Interviewer: The target is arsenate reductase (glutaredoxin) from the Bacteroidota/Chlorobiota group, possibly just one domain of it: MLKIYHNPRCAKSRAGLKYLQDKGLEPEIRLYLKEEFTESELADVLMRMNKAPQEIIRTQEKIYKTNFKGKNFNRDEWIKILIEYPKLIQRPIVVSKHKAIFADPAENMEEIF

The starting antibody Fv, numbered sequentially along each chain, is: VH: QVQLQQSGPGLVKPSGTLSLTCAVSGASINSGYTYSWVRQSPGRGLEWIGGIKDARNIYYSPSLKSRVTMSVDQPKNQFSLHLTSVTAADTAVYYCARNRSVNVYWGQGTLVTVSS VL: DIQLTQSPSSLSVSVGDRVTITCRASQAIDIYLAWYQQKPGKAPKLLLYAASSLKSGVPSRFSGSGSGTDFTLTISSLQPEDFATYYCQHIDKKWFFGGGTKVEIK

In silico complex, binder last:
């Protein structure tokens, strides 16, 4: 069903949720910083986004610049890294039955309707 | 939609075993969700008993740990609570619950009375 | 383990009153505190999560604040249907509940 990967401290994430609620939608709220992804869960989200893991990294994070910038990892290795360091994941991500999208700006969600 | 239906006896004798079952409909029991038991008596408010996420992630309340066992019956899509050596202090309304994040599905509640 | 201390344990209030309930955690829990409303004979109902995020369908008169160890639930103008017991809760593998606050008619 409809799901939002949400960070309540993030204004962009709150705006994405508000957009859905203003349309009368009630997504399942996934607090991914509190309850970590499983590998299969993140792989499924990436598949629905049609994106490589590198495309959803917040590259301005200190941990990325310090530990991962300039290093070469395969898809499975990146997925494990993002699970261990979930602050690296762009947010919010909204998942529908067949698609997923990075919902900033919130208007990007028109693509999944 | 996910629904939780509780079953089990409402009367248990002292020193006996309290046994409750929670049937899940609308979803398969799977990893990634936690299946929990909570109880409530007038003098204690809400008291978490334990939760099971999978075989390696089973958590019990420290105060009940020695007397409690929880299990999942995946073929029947059910999870269960067993509390041994019960006394009158175990009289409460028992709830099963299923959650992952903020989305908690509660069972209907079962009053279990421990009495001769 | 984390202890959640709610206060007050009960309130005697009138319709229209502003109600404030506090919850203190024995160690920092960031924003990961939820507030529940429970009426007799019913399972608890989620009002707020992540300290201040309102569950869909919950009236805007309910609000929450706090981070770290000190959290507050506020009802800006109490309605007749708000007479209930309120619990704070934190989940971190285990579930931790506050002792509850009974809000009753004066």
């Amino acid at each position: 069903m409809l799901k939002i990967y949400h960070n309540p401290r993030c204004a962009k994430s709150r705006a994405g949720l508000k957009y859905l609620q203003d349309k009368g939608l009630e997504p399942e709220i996934r607090l991914y910083l509190k309850e970590e992804f499983t590998e299969s869960e993140l792989a499924d989200v990436l598949m629905r986004m049609n994106k490589a893991p590198q495309e959803i990294i917040r590259t301005q994070e200190k941990i990325y610049k310090t530990n991962f910038k300039g290093k070469n990892f395969n898809r499975d290795e990146w997925i494990k890294i993002l699970i261990e360091y979930p602050k690296l994941i762009q947010r919010p991500i909204v998942v529908s039955k067949h698609k997923a999208i990075f919902a900033d700006p919130a208007e990007n969600m028109e693509e999944i309707f | 939609q996910v629904q939780l239906q509780q079953s089990g006896p409402g009367l248990v004798k002292p020193s006996g075993t309290l046994s409750l079952t929670c049937a899940v409909s609308g979803a398969s029991i799977n990893s990634g969700y936690t299946y929990s038991w909570v109880r409530q008596s007038p003098g204690r408010g809400l008291e978490w008993i334990g939760g099971i996420k999978d075989a390696r992630n089973i958590y019990y309340s420290p105060s009940l740990k020695s007397r409690v066992t929880m299990s999942v019956d995946q073929p029947k899509n059910q999870f269960s609570l067993h509390l041994t050596s019960v006394t009158a202090a175990d009289t409460a309304v028992y709830y099963c619950a299923r959650n992952r994040s903020v989305n908690v599905y509660w069972g209907q509640g079962t009053l279990v009375t421990v009495s001769s | 383990d984390i202890q959640l201390t709610q206060s007050p344990s009960s309130l005697s209030v009138s319709v229209g009153d502003r109600v404030t309930i506090t919850c203190r955690a024995s160690q920092a829990i960031d924003i990961y505190l939820a507030w529940y409303q429970q009426k007799p004979g019913k399972a608890p109902k989620l009002l707020l999560y992540a300290a201040s995020s309102l569950k869909s369908g919950v009236p805007s008169r309910f609000s929450g604040s706090g981070s770290g160890t000190d959290f507050t639930l506020t009802i800006s103008s109490l309605q007749p249907e708000d007479f209930a017991t309120y619990y704070c809760q934190h989940i971190d593998k285990k579930w931790f509940f506050g002792g509850g606050t009974k809000v009753e008619i004066k």

Designer: Every structure and outcome here is a computed prediction, and none has been confirmed by experiment.

Interviewer: Round one combines light Asp30→His and light Tyr49→Ser. What do the original residues touch?

Designer: Light Asp30, in CDR-L1, forms a salt bridge with target Arg9, while light Tyr49, in the framework, rests against target Ile29 and Leu31. The pair brings a large predicted loss, with no reliable binding pose. A charge pair and an aromatic contact are removed together, so either could be responsible.

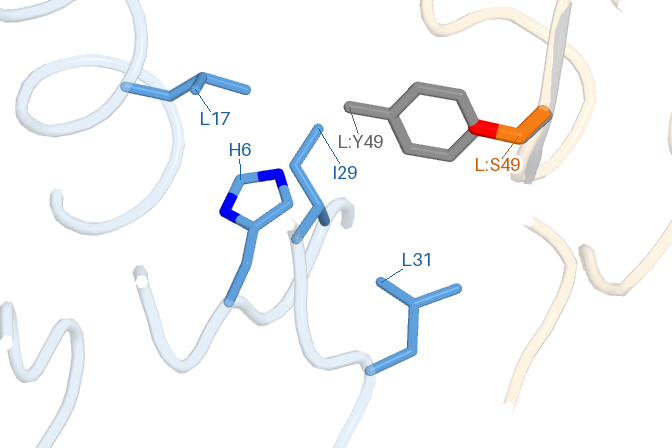
Light Tyr49→Ser is overlaid on the earlier pose near target His6, Leu17, Ile29 and Leu31, with the old side chain gray, the new one orange and target residues blue. Only one of the repeated predictions is pictured each time, with dashes for its possible hydrogen bonds; some don't hold up in repeat predictions, and the text doesn't count them.

Interviewer: What about light Asp30→Pro alone?

Designer: This again replaces the partner of target Arg9. It ranks far lower, and the complex cannot be placed with confidence. Proline has no charge to offer the arginine and may also distort the loop.

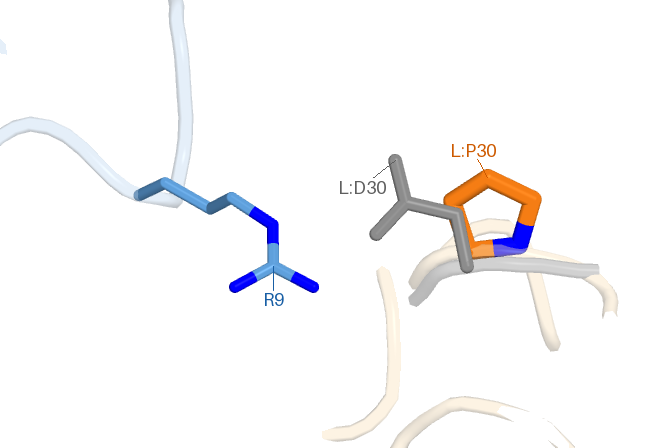
Light Asp30→Pro is overlaid on the earlier pose beside target Arg9.

Interviewer: And next door, light Ile31→Asp?

Designer: The isoleucine lies against target Pro8 and Arg9. Replacing it is expected to reduce affinity sharply, and no dependable pose emerges. An acid near arginine may sound attractive, but this position probably needs a nonpolar surface for the proline ring and the arginine's hydrocarbon stem.

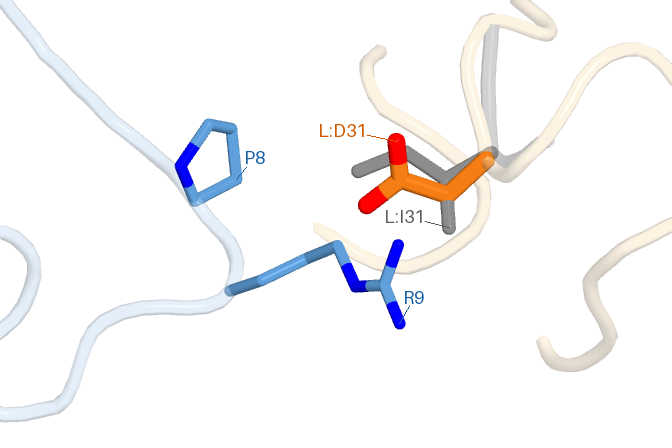
Light Ile31→Asp is shown with target Pro8 and Arg9.

Interviewer: Round four is light Tyr32→Trp, also in CDR-L1.

Designer: The tyrosine leans on target Lys34. Tryptophan comes out ahead in the prediction and becomes the running best. It keeps Lys34 and reaches target Leu33, so the broader ring probably covers more of this loop's nonpolar surface. Elsewhere, heavy Val102 loses touch with target Leu31, and light Ser56 stops packing against target Glu26.

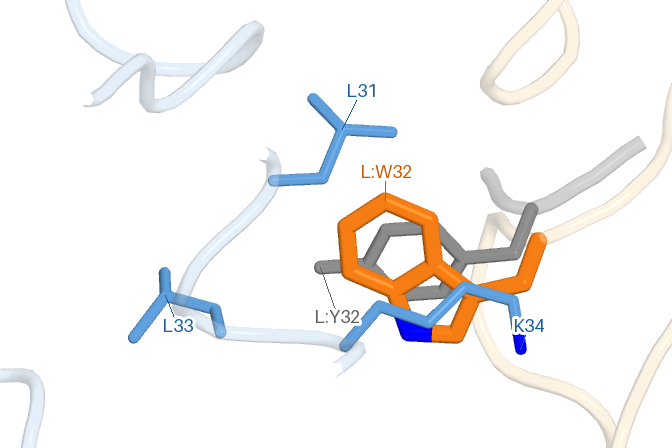
Light Tyr32→Trp is shown with target Leu31, Leu33 and Lys34.

Interviewer: How does heavy Ser101→Arg fare in CDR-H3?

Designer: The serine nestles against target Leu31, hydrogen bonding to its backbone and to target Glu35. Arginine gives a large predicted loss and leaves the pose uncertain. It could in principle pair with the glutamate, but is probably too long for this close fit.

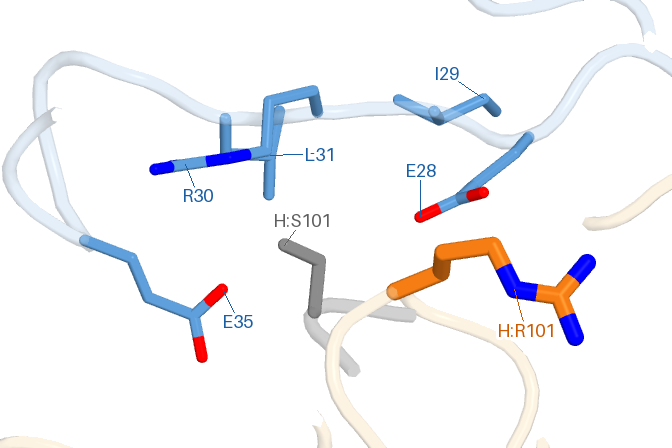
Heavy Ser101→Arg is shown amid target Glu28, Ile29, Arg30, Leu31 and Glu35.

Interviewer: Round six tries light Asp30→Ala.

Designer: The aspartate still holds its salt bridge to target Arg9. The variant ranks lower, and alanine makes no lasting contact with the target. Since alanine is a gentler replacement than proline, this suggests that the carboxylate itself matters.

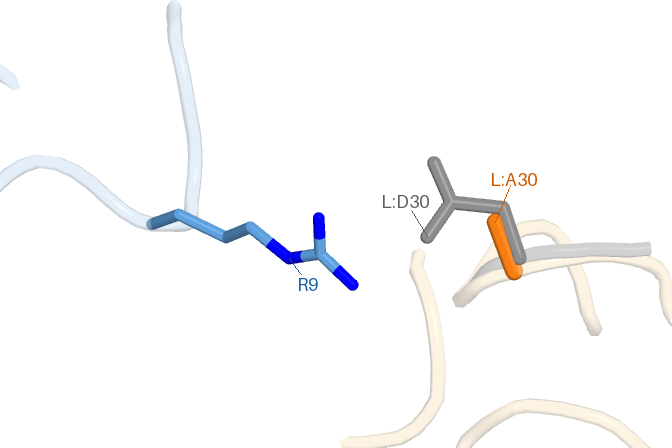
Light Asp30→Ala is shown beside target Arg9.

Interviewer: What happens with heavy Gly32→Tyr?

Designer: This CDR-H1 glycine has no consistent contact with the target. The replacement is expected to enhance affinity and joins the running best. Tyrosine reaches target Glu28 with a hydrogen bond. Meanwhile, heavy Arg100 trades its salt bridge with target Glu41 for one with Glu35, stops packing on target Arg30 and moves clear of the similarly charged target Lys3. Both the new bond and the reduced repulsion may contribute.

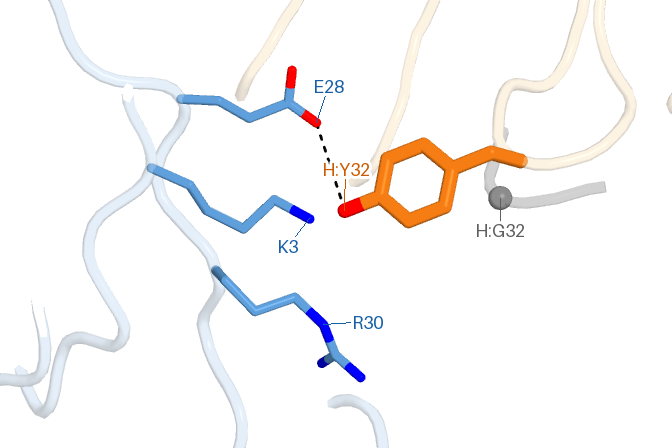
Heavy Gly32→Tyr is shown with target Lys3, Glu28 and Arg30.

Interviewer: Next is light Ser53→Gln, in CDR-L2.

Designer: The serine only grazes target Pro8. Glutamine comes out behind in the prediction, even though it now packs against that proline. The contacts do not explain the loss, and a fuller contact is evidently not always a better one.

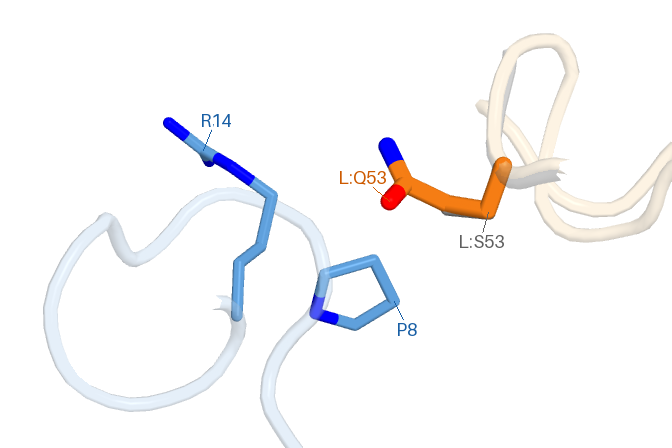
Light Ser53→Gln is shown with target Pro8 and Arg14.

Interviewer: And light Ala50→Trp, in the same loop?

Designer: The alanine's methyl group sits against target Pro8. With tryptophan the design ranks far lower, and no convincing pose remains. Where so small a side chain already meets the target, a double ring probably has no room.

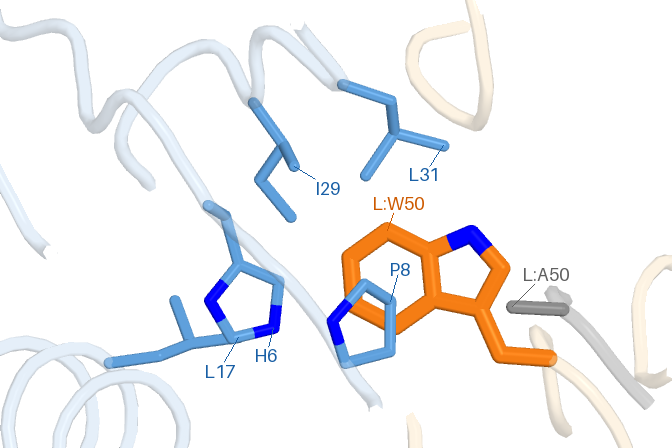
Light Ala50→Trp is shown among target His6, Pro8, Leu17, Ile29 and Leu31.

Interviewer: Round ten makes light Ser56→Asn.

Designer: This CDR-L2 serine touches target Gln21 and hydrogen bonds to target Glu26. The result is a predicted gain, and it carries into the running best. Asparagine preserves both interactions and also packs against Glu26. Its slightly longer polar side chain may fit better between the target's helix and the adjoining loop.

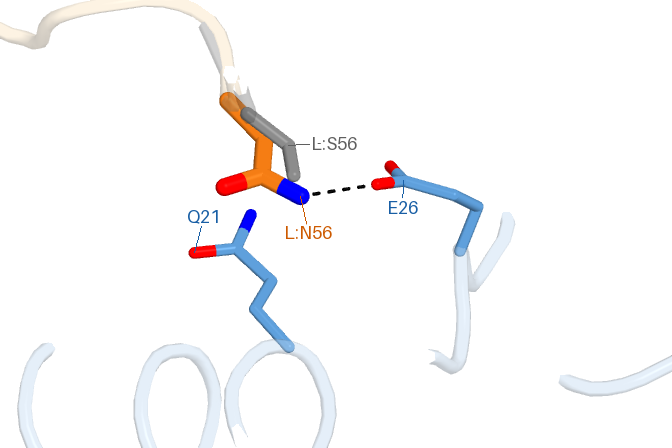
Light Ser56→Asn is shown with target Gln21 and Glu26.

Interviewer: What does light Tyr49→Ser do by itself?

Designer: In the running best, the tyrosine rests on target Ile29. Serine is expected to reduce affinity greatly, and the prediction settles on no trustworthy pose. With light Asp30 intact this time, the likely cause is the missing ring over a hydrophobic patch. A framework residue can matter as much as one in a CDR.

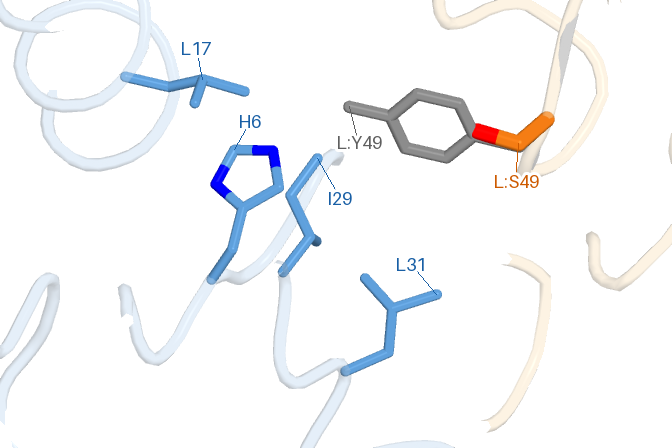
Light Tyr49→Ser is overlaid on the earlier pose near target His6, Leu17, Ile29 and Leu31.

Interviewer: Round twelve pairs light Tyr49→Trp with light Ile91→Asp.

Designer: The tyrosine contacts target Ile29, and the CDR-L3 isoleucine hydrogen bonds through its own backbone to target Lys34. The pair ranks higher, and both enter the running best. Light Trp49 spreads across target His6, Leu17, Ile29 and Leu31, and light Ile31 regains contact with target Pro8. Light Asp91 keeps the backbone bond, and its charge may suit the lysine, though no salt bridge appears. This round alone cannot apportion the credit.

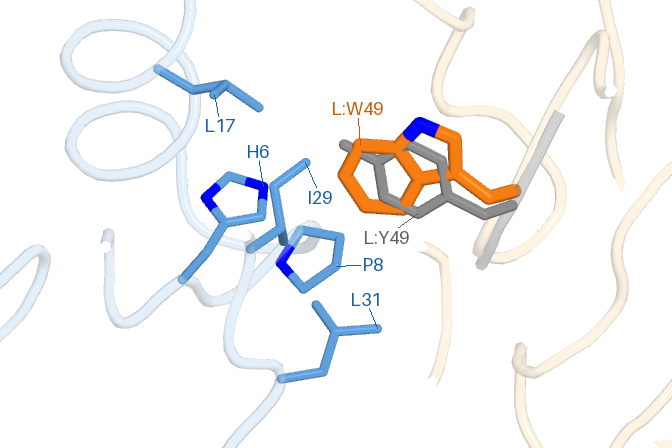
Light Tyr49→Trp is shown with target His6, Pro8, Leu17, Ile29 and Leu31.

Interviewer: What about heavy Asn30→Asp together with light Lys94→Arg?

Designer: Neither original residue, in CDR-H1 and CDR-L3 respectively, holds on to the target. The prediction is essentially unchanged, so the running best stays. The new side chains make no stable contact either, which probably explains the indifference.

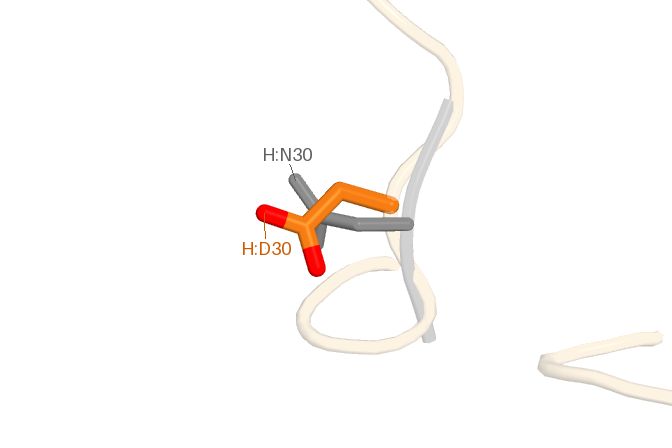
Heavy Asn30→Asp is shown with no target residue close enough to draw.

Interviewer: Then comes heavy Ala55→Glu with light Trp49→Tyr.

Designer: The CDR-H2 alanine has no regular target partner, while the tryptophan covers target His6, Leu17, Ile29 and Leu31. The variant ranks about level and is not kept. Heavy Glu55 finds no partner either. Light Tyr49 retains only Ile29 and Leu31, and light Ile31 slips off target Pro8. Those lost contacts may be dispensable, unless the glutamate somehow compensates.

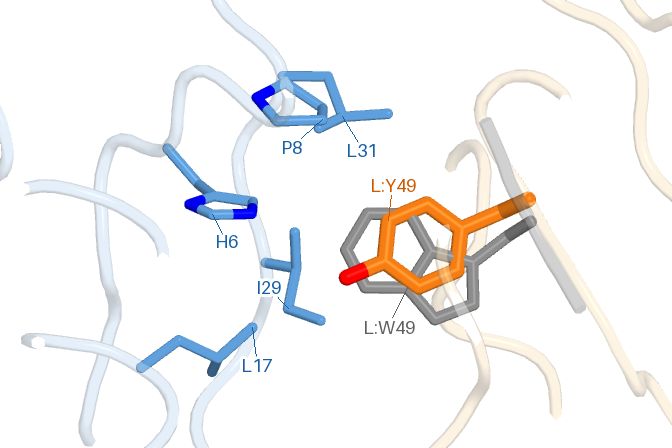
Light Trp49→Tyr is shown with target His6, Pro8, Leu17, Ile29 and Leu31.

Interviewer: And light Trp49→Tyr without the heavy chain replacement?

Designer: Starting from the same broad tryptophan contact, there is no appreciable predicted change, and the running best keeps tryptophan. Tyrosine again holds target Ile29 and Leu31, while light Ile31 loses target Pro8. Either ring therefore seems sufficient. That points to light Asp91 as the likelier source of the gain in round twelve.

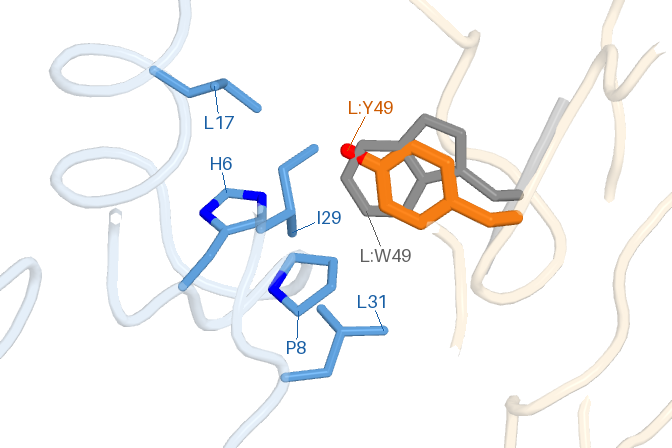
The lone light Trp49→Tyr replacement is shown with target His6, Pro8, Leu17, Ile29 and Leu31.

Interviewer: Round sixteen takes heavy Asn30→Asp separately.

Designer: The asparagine makes no persistent target contact. Expected affinity stays about the same, and the replacement is dropped. Aspartate also stays out of reach, so its charge presumably has little to act on.

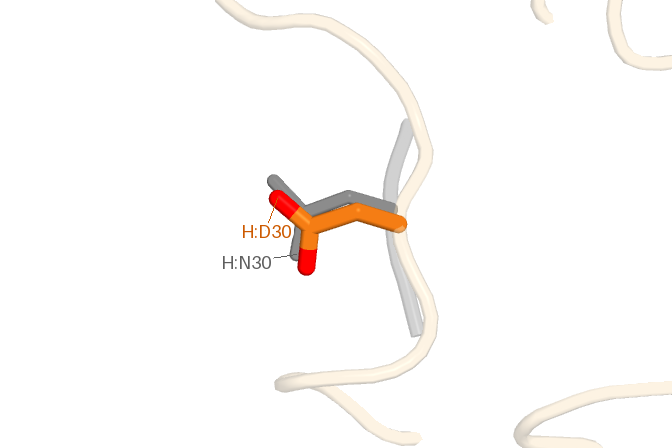
Heavy Asn30→Asp is shown with no target residue nearby.

Interviewer: And light Lys94→Arg separately?

Designer: The lysine likewise has no steady partner on the target. This comes out even in the prediction and is not adopted. Arginine keeps the charge and gains no contact, so round thirteen does not seem to conceal opposing effects.

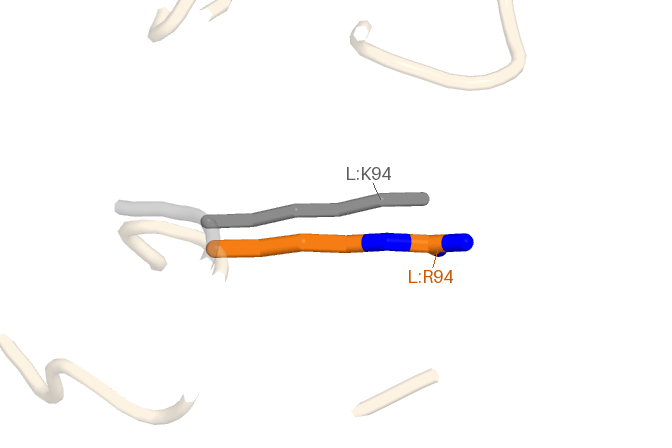
Light Lys94→Arg is shown with no target residue within drawing range.

Interviewer: What follows from light Asn56→Asp with light Asp91→Asn?

Designer: Light Asn56 touches target Gln21 and hydrogen bonds to target Glu26, while the backbone of light Asp91 bonds to target Lys34. The pair ranks about the same, leaving the running best in place. Light Asp56 keeps Gln21 but loses the bond to Glu26, as one might expect between acids. Light Asn91 keeps the backbone bond and adds a side-chain hydrogen bond to Lys34, and heavy Val102 regains target Leu31. These effects may cancel, and light position 91 may need polarity more than charge.

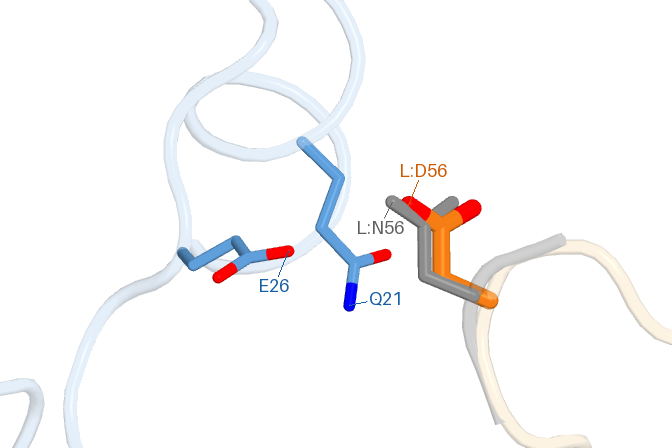
Light Asn56→Asp is shown with target Gln21 and Glu26.

Interviewer: Which design is best overall?

Designer: The one from round twelve, carrying heavy Gly32→Tyr and light Tyr32→Trp, Tyr49→Trp, Ser56→Asn and Ile91→Asp. It ranks far higher than the start, and its interface is predicted with confidence.

Its sequence is: VH: QVQLQQSGPGLVKPSGTLSLTCAVSGASINSYYTYSWVRQSPGRGLEWIGGIKDARNIYYSPSLKSRVTMSVDQPKNQFSLHLTSVTAADTAVYYCARNRSVNVYWGQGTLVTVSS VL: DIQLTQSPSSLSVSVGDRVTITCRASQAIDIWLAWYQQKPGKAPKLLLWAASSLKNGVPSRFSGSGSGTDFTLTISSLQPEDFATYYCQHDDKKWFFGGGTKVEIK

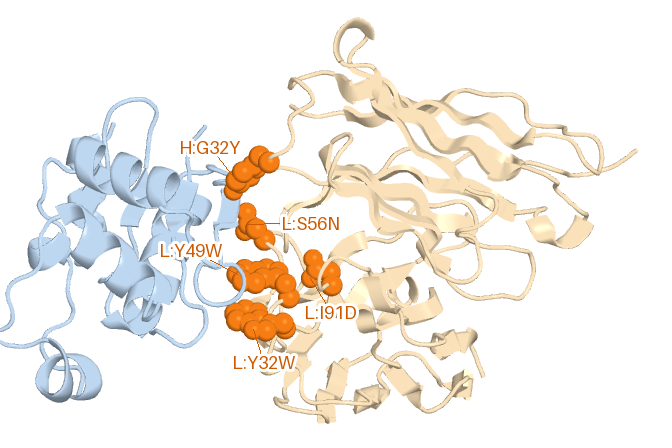
The whole final complex shows the target in pale blue, the binder in pale orange and the side chains that differ from the start as orange spheres.

Interviewer: So what does this target want from a binder?

Designer: The predictions favor aromatic cover over its nonpolar surfaces: tyrosine or tryptophan at light 49 against target Ile29 and Leu31, and tryptophan at light 32 against target Pro8, Leu31, Leu33 and Lys34. Around target Pro8 and Arg9, they favor an acid at light 30, a hydrophobic side chain at light 31 and small residues at light 50 and 53.

Polar partners complete the modelled interface. Heavy Tyr32, Tyr33 and Asn103 gather around target Glu28, and heavy Asn103 also bonds to the backbone of target Ile29, whose side chain meets heavy Val102. Heavy Arg100 pairs with target Glu35, though it remains near the positive target Arg30. Asparagine suits light 56 beside target Gln21 and Glu26, and aspartate, or perhaps asparagine, suits light 91 beside target Lys34.

The predictions disfavor losing the ring at light 49 or the acid at light 30, putting an acid at light 31, and forcing bulk into light 50 or heavy 101. The replacements tried at positions that do not reach the target offer no predicted benefit.